The target was a DUF600 family protein from a Clostridiaceae bacterium.

Target sequence: MFDDQLLYTWATCELAGYRKGYITVKLDFKTNVLSWKDSNYWFNNFVRGLPKSQMKPLYDVISRFVEEYRDKSYETMETPQLYVWNVQVSDDNNNTLELSGYDTDSEIWQELVEAIEKAGHRDFKL

Starting minibinder sequence: SPEEEMERLVLNLATLFRKLYKAGPGELDGEYAAVTKQYEKTAPKANEDDRKFATLLYRKALRAAQ

The predicted pose of the binder on its target:
Amino acid sequence: MFDDQLLYTWATCELAGYRKGYITVKLDFKTNVLSWKDSNYWFNNFVRGLPKSQMKPLYDVISRFVEEYRDKSYETMETPQLYVWNVQVSDDNNNTLELSGYDTDSEIWQELVEAIEKAGHRDFKL
Amino acid sequence: SPEEEMERLVLNLATLFRKLYKAGPGELDGEYAAVTKQYEKTAPKANEDDRKFATLLYRKALRAAQ
Repeated sequence: MFDDQLLYTWATCELAGYRKGYITVKLDFKTNVLSWKDSNYWFNNFVRGLPKSQMKPLYDVISRFVEEYRDKSYETMETPQLYVWNVQVSDDNNNTLELSGYDTDSEIWQELVEAIEKAGHRDFKL
Repeated sequence: SPEEEMERLVLNLATLFRKLYKAGPGELDGEYAAVTKQYEKTAPKANEDDRKFATLLYRKALRAAQ
């Protein structure tokens, strides 16, 4: 039996807007734990264990997101009403990869948002 | 005011990104250093939301400068 190890053992997905607050979603794929912090709606904050059936789709989307963006160039930004996102992943040794951007309209970003919202049962938007 | 300082930082970061997009890595190290100092002065004074936004924006600038 080969290759059932996770490439990434944790991830952090963040969305922030100028004067709009932020949402931070942290995922631990070894323990299947999701934590949610929304600066505008603190009563929506939680930490919860999820079944593998709910975590695996999110892991798969994050993995595709990272693969799509790992070699992309930076882009210009218009201020101050823009959003910025950050996706960080890491292996079990804390070898981390961080990606960020401003584009919230791309197909893969929308897929990530949908997966996050399904897992968290909360809107991942500002 | 802290709010005005944050707005100026955000605008300066946006301007830096436009230059980095066109100039390639390394060519604007002086401007990057100046914005870093501005970020270090401005972000700690900001409220939590503004600080988070500025931090994510500044970290994107760090990766773009590579």

All structures and binding outcomes described here were computed predictions, and none was measured experimentally.

The first trial combined Tyr21Met with Phe53Ile and ranked far worse than the starting design. Binder Tyr21 had rested against target Tyr74 and Thr76, while binder Phe53 had covered target Ala16, Gly17, Tyr18, Tyr83 and Val84. The variant could not be placed reliably on the target. Loss of aromatic packing was a plausible cause, although neither substitution could be blamed individually.

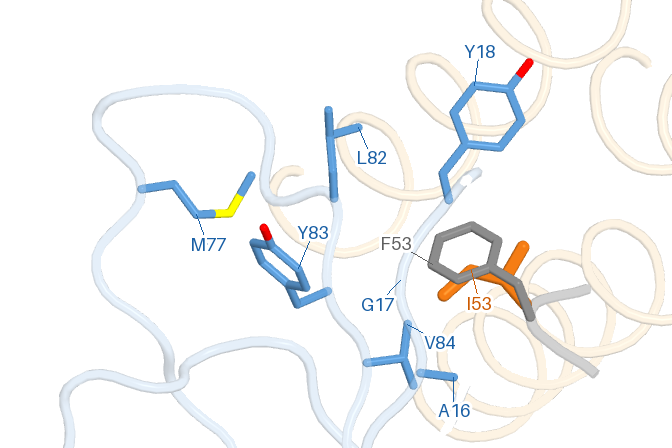
Phe53Ile near target Ala16, Tyr18, Tyr83 and Val84, with the old side chain in gray, the new one in orange and target residues in blue. Only one of the repeated predictions is pictured each time, with dashes for its possible hydrogen bonds; the description keeps to bonds found in a majority of the models.

Arg18Pro, in the binder's first helix, improved predicted binding. The arginine had only grazed target Met77, whereas proline lay against target Glu78. Proline often strains a helix, but its compact ring may have suited this target loop better than a long, flexible chain. The variant became the best design so far.

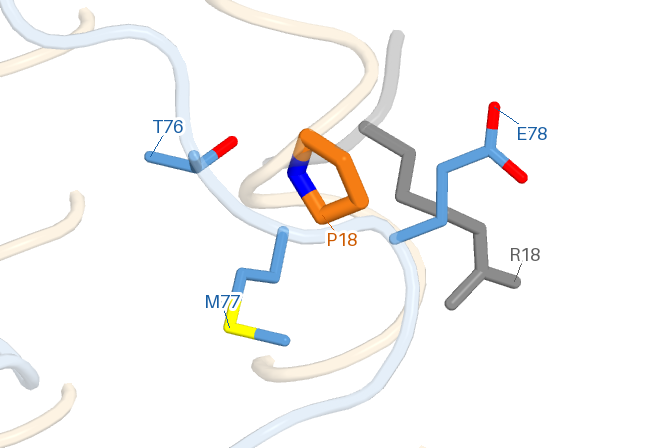
Arg18Pro beside target Thr76, Met77 and Glu78.

Adding Phe17Ile and Asp49Gly gave a design that ranked far better, and both were carried forward. Binder Phe17 had packed against target Tyr102, and binder Asp49 had contacted target Gly21 and hydrogen-bonded to target Ser39. Their replacements hardly reached the target. Elsewhere, binder Lys60 gained a salt bridge to target Glu78, and binder Arg63 gained one to target Glu75, along with packing against target Lys72. The smaller residues may have let the binder settle into these interactions, but their separate contributions were unknown.

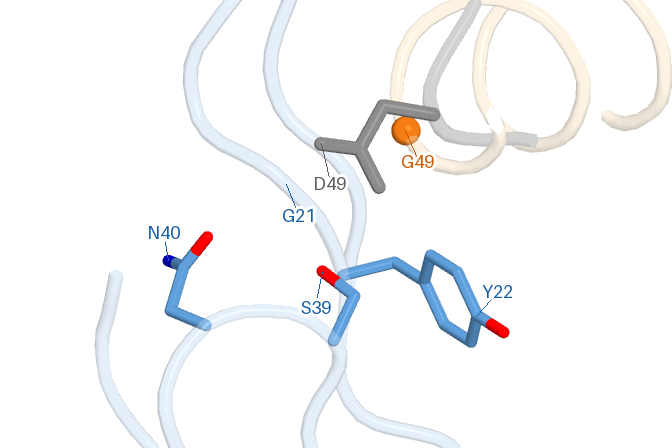
Asp49Gly near target Gly21, Tyr22, Ser39 and Asn40.

Lys52Phe, in the third helix, was predicted to destabilize the complex. The ring kept the lysine's packing against target Glu14 and Tyr22 and also reached Ala16, but it could not form the salt bridge to Glu14. The bridge between binder Lys60 and target Glu78 disappeared too. The added nonpolar contact apparently did not repay the lost charge pairing.

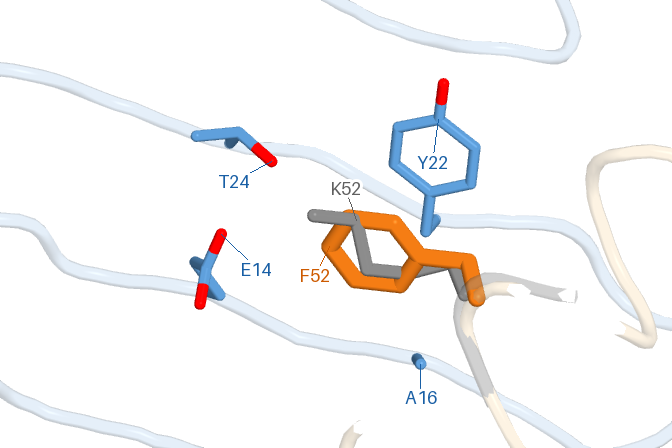
Lys52Phe with target Glu14, Ala16, Tyr22 and Thr24.

Lys52Tyr ranked far worse than the best design so far. Tyrosine packed much as phenylalanine had and added hydrogen bonds to target Glu14 and Thr24, yet the same salt bridges were lost. Both results suggested a preference for a flexible, positive side chain here, although the contacts did not explain the larger penalty for tyrosine.

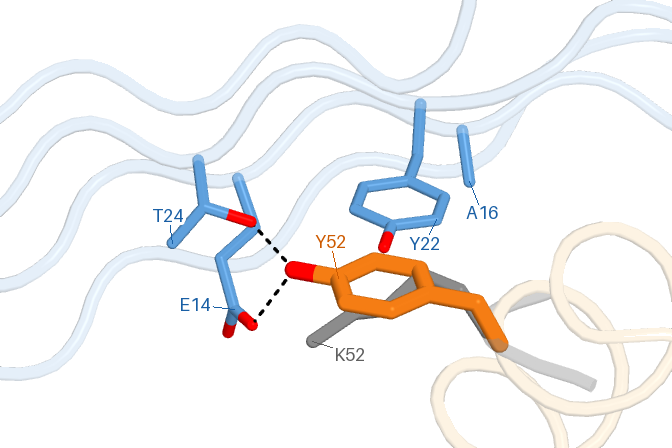
Lys52Tyr with target Glu14, Ala16, Tyr22 and Thr24.

With Leu57Ala and Arg63Gly together, predicted binding was greatly reduced. Binder Leu57 had leaned on target Tyr102, which alanine only brushed. Binder Arg63 had paired with target Glu75, hydrogen-bonded to the backbone of target Glu98 and lain along target Lys72, Glu98 and Leu99, whereas glycine made no lasting contact. This trial alone could not apportion the loss.

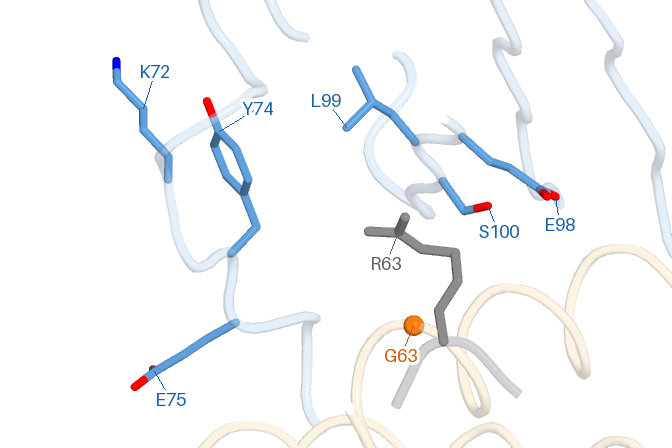
Arg63Gly near target Lys72, Glu75, Glu98 and Leu99.

Ala14Tyr left predicted binding essentially unchanged. Tyrosine retained the alanine's contact with target Pro80 and added a hydrogen bond to the backbone of target Gln81. The site evidently had room for a large residue, but the new bond may merely have replaced one to water. The substitution was not kept.

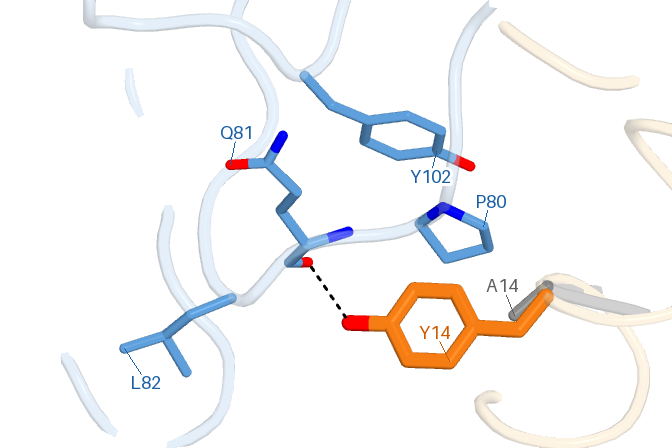
Ala14Tyr beside target Pro80, Gln81, Leu82 and Tyr102.

Leu57Ala on its own ranked far worse. The leucine's packing against target Tyr102 gave way to faint contact with target Val84 and Tyr102, and binder Lys60 again lost target Glu78. New contacts elsewhere, including binder Ile17 against target Tyr102, did not compensate. Shortening this hydrophobic side chain was therefore enough for a large penalty, even with binder Arg63 present.

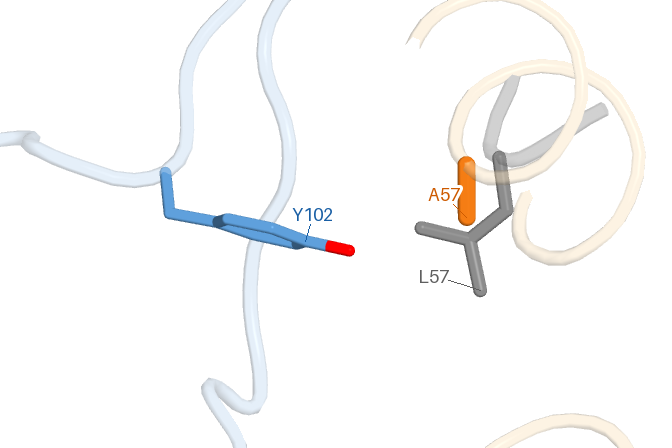
Leu57Ala next to target Tyr102.

Arg63Tyr was predicted to destabilize the complex markedly. Tyrosine lay against target Lys72, Leu99 and Ser100 and hydrogen-bonded to the backbone of target Tyr69. However, it gave up the arginine's salt bridge to target Glu75 and its bond to the Glu98 backbone. Binder Lys60 also lost its links to target Glu78 and the Ser100 backbone. A neutral ring seemed a poor substitute for a positive charge in this acidic region.

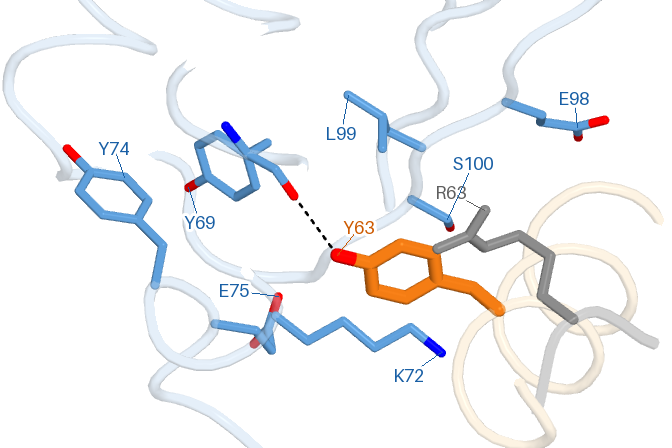
Arg63Tyr among target Tyr69, Lys72, Glu75, Glu98, Leu99 and Ser100.

The next trial paired Gly49Tyr with Arg59His and ranked far worse. Where glycine had scarcely met the target, tyrosine contacted target Lys20, Gly21 and Ser39 and hydrogen-bonded to Asn40. Histidine exchanged the arginine's salt bridges to target Glu14 and Glu98 for packing and a hydrogen bond with Glu98. Bulk at binder position 49, lost charge at position 59, or both could have been responsible.

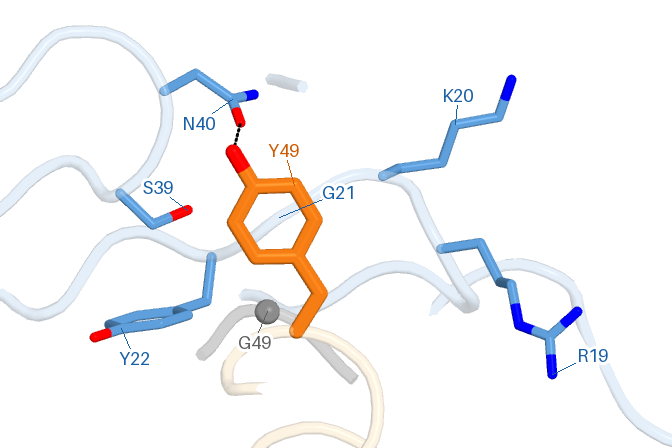
Gly49Tyr near target Lys20, Gly21, Ser39 and Asn40.

Arg63His reduced predicted binding. Of the arginine's contacts, histidine preserved only the packing against target Glu98, and the bridge from binder Lys60 to target Glu78 was lost as well. Being shorter and mostly uncharged, histidine was probably unable to pair with target Glu75, a shortcoming shared by glycine and tyrosine.

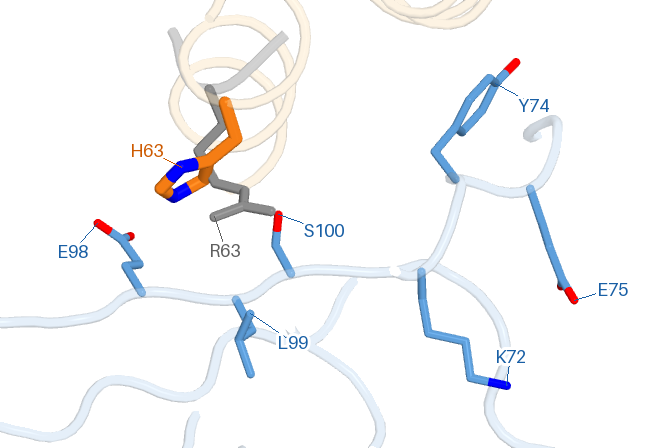
Arg63His near target Lys72, Glu75, Glu98 and Leu99.

Glu48Asp ranked about level with the best design so far and was not retained. The shorter acid still packed against and hydrogen-bonded to target Tyr22, but no longer formed a salt bridge with target Lys37. That particular bridge thus appeared to contribute little.

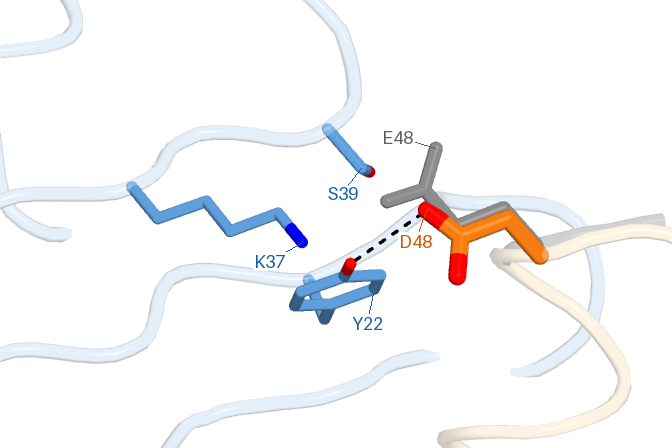
Glu48Asp with target Tyr22, Lys37 and Ser39.

After the charge reversal Arg59Glu, predicted binding fell sharply. Arginine had bridged target Glu14 and Glu98, whereas glutamate placed a negative charge beside Glu98. Binder Lys52 and Leu56 also lost their packing against target Glu14, and binder Lys60 lost its salt bridge. Repulsion in place of attraction was the likely explanation.

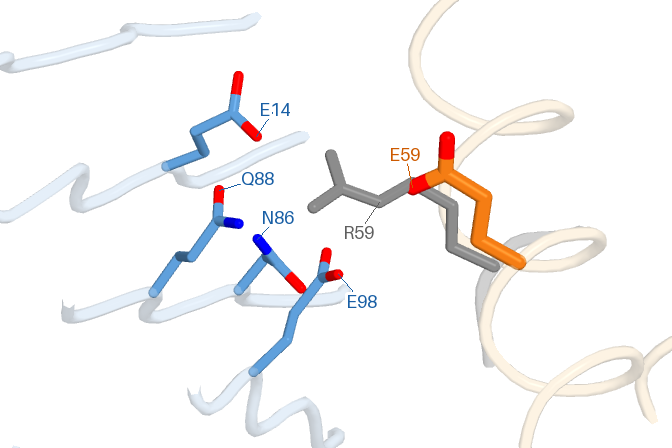
Arg59Glu facing target Glu14, Asn86, Gln88 and Glu98.

Lys60His ranked worse. Histidine contacted target Tyr74, Ser100, Gly101 and Tyr102 but lacked the lysine's salt bridge to target Glu78 and its hydrogen bond to the Ser100 backbone. Nearby, binder Arg63 lost its bridge to target Glu75. As at binder position 52, broader packing did not seem to make up for lost charge pairing.

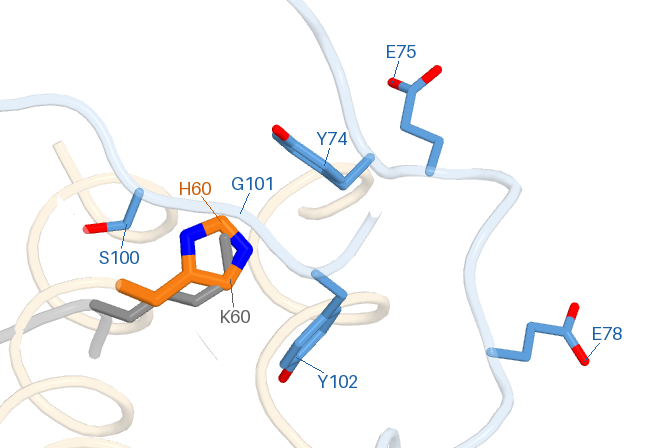
Lys60His among target Tyr74, Glu78, Ser100, Gly101 and Tyr102.

Ala14Leu was predicted to stabilize the complex and was incorporated into the best design so far. Leucine kept the contact with target Pro80 and extended to target Tyr102, against which neither alanine nor tyrosine had packed. In addition, binder Pro18 met target Pro80, and binder Lys60 gained a further hydrogen bond to target Ser100. A branched hydrophobic side chain probably fitted the space between the target's proline and tyrosine rings more snugly.

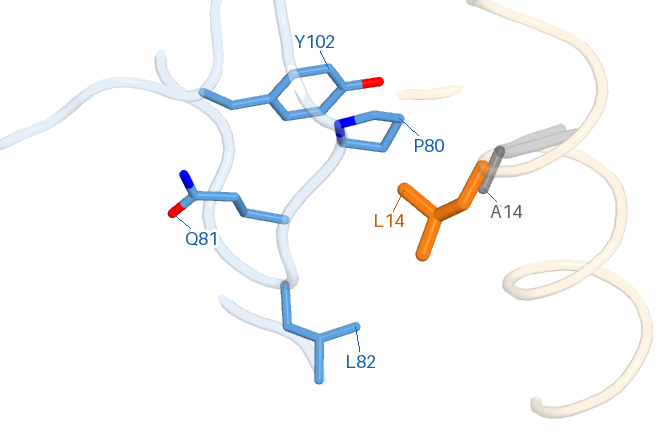
Ala14Leu beside target Pro80, Gln81, Leu82 and Tyr102.

Ile17Lys and Lys60Glu, made together in that design, ranked far worse. Binder Lys17 engaged the target more than isoleucine had, lying against target Tyr74 and Tyr102 and hydrogen-bonding to the latter. Binder Glu60 still touched target Ser100 but lost the hydrogen bonds to it, the packing against target Tyr102 and the bridge to target Glu78. The charge reversal was a plausible cause, given the Lys60His result, but it was not tested alone.

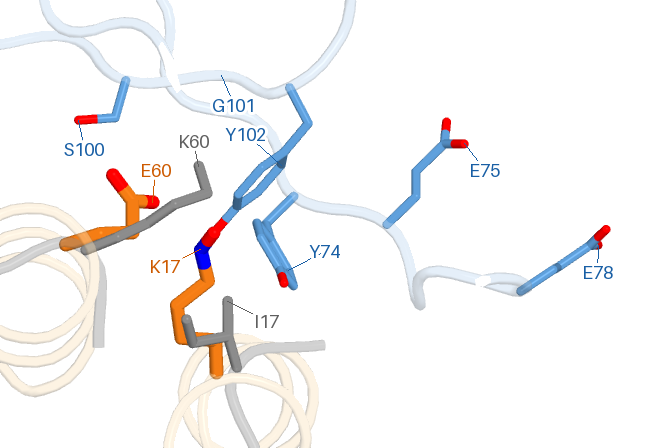
Lys60Glu and Ile17Lys near target Tyr74, Glu78, Ser100 and Tyr102.

The best design overall carried Ala14Leu, Phe17Ile, Arg18Pro and Asp49Gly. It ranked far better than the starting design, and its interface was predicted with confidence.

Final sequence: SPEEEMERLVLNLLTLIPKLYKAGPGELDGEYAAVTKQYEKTAPKANEGDRKFATLLYRKALRAAQ

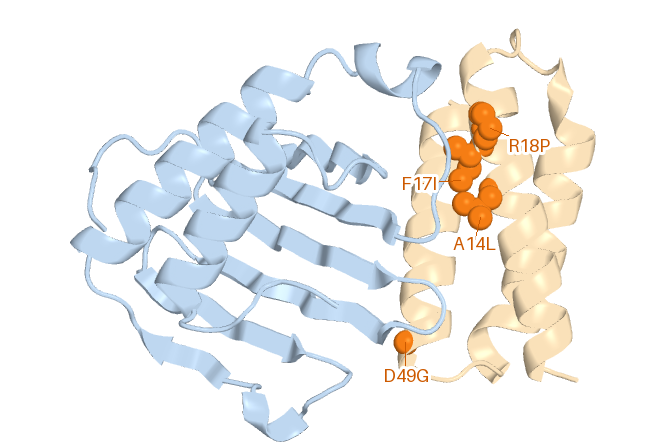
The final complex, with the target in pale blue, the binder in pale orange and the side chains that differ from the start as orange spheres.

The predictions favored long, positive side chains along the binder's third helix, matched to the target's glutamates: Lys52 to Glu14, Arg59 to Glu98, Lys60 to Glu78 and Arg63 to Glu75. They also favored leucines at binder position 57, against target Val84 and Tyr102, and at position 14, against target Pro80 and Tyr102. Binder Phe53 and Tyr21 supplied aromatic packing, although they were only tested together. Proline was preferred to arginine at binder position 18, and Ile17 and Gly49 were favored as a pair. Either acidic residue served at binder position 48, next to target Tyr22.

The changes to avoid, according to the predictions, were replacing those positive residues with rings or acids, shortening binder Leu57 to alanine, and removing both the Tyr21 and Phe53 rings. Extra packing or hydrogen bonds did not rescue any variant that lost the pairing of binder Lys60 with target Glu78.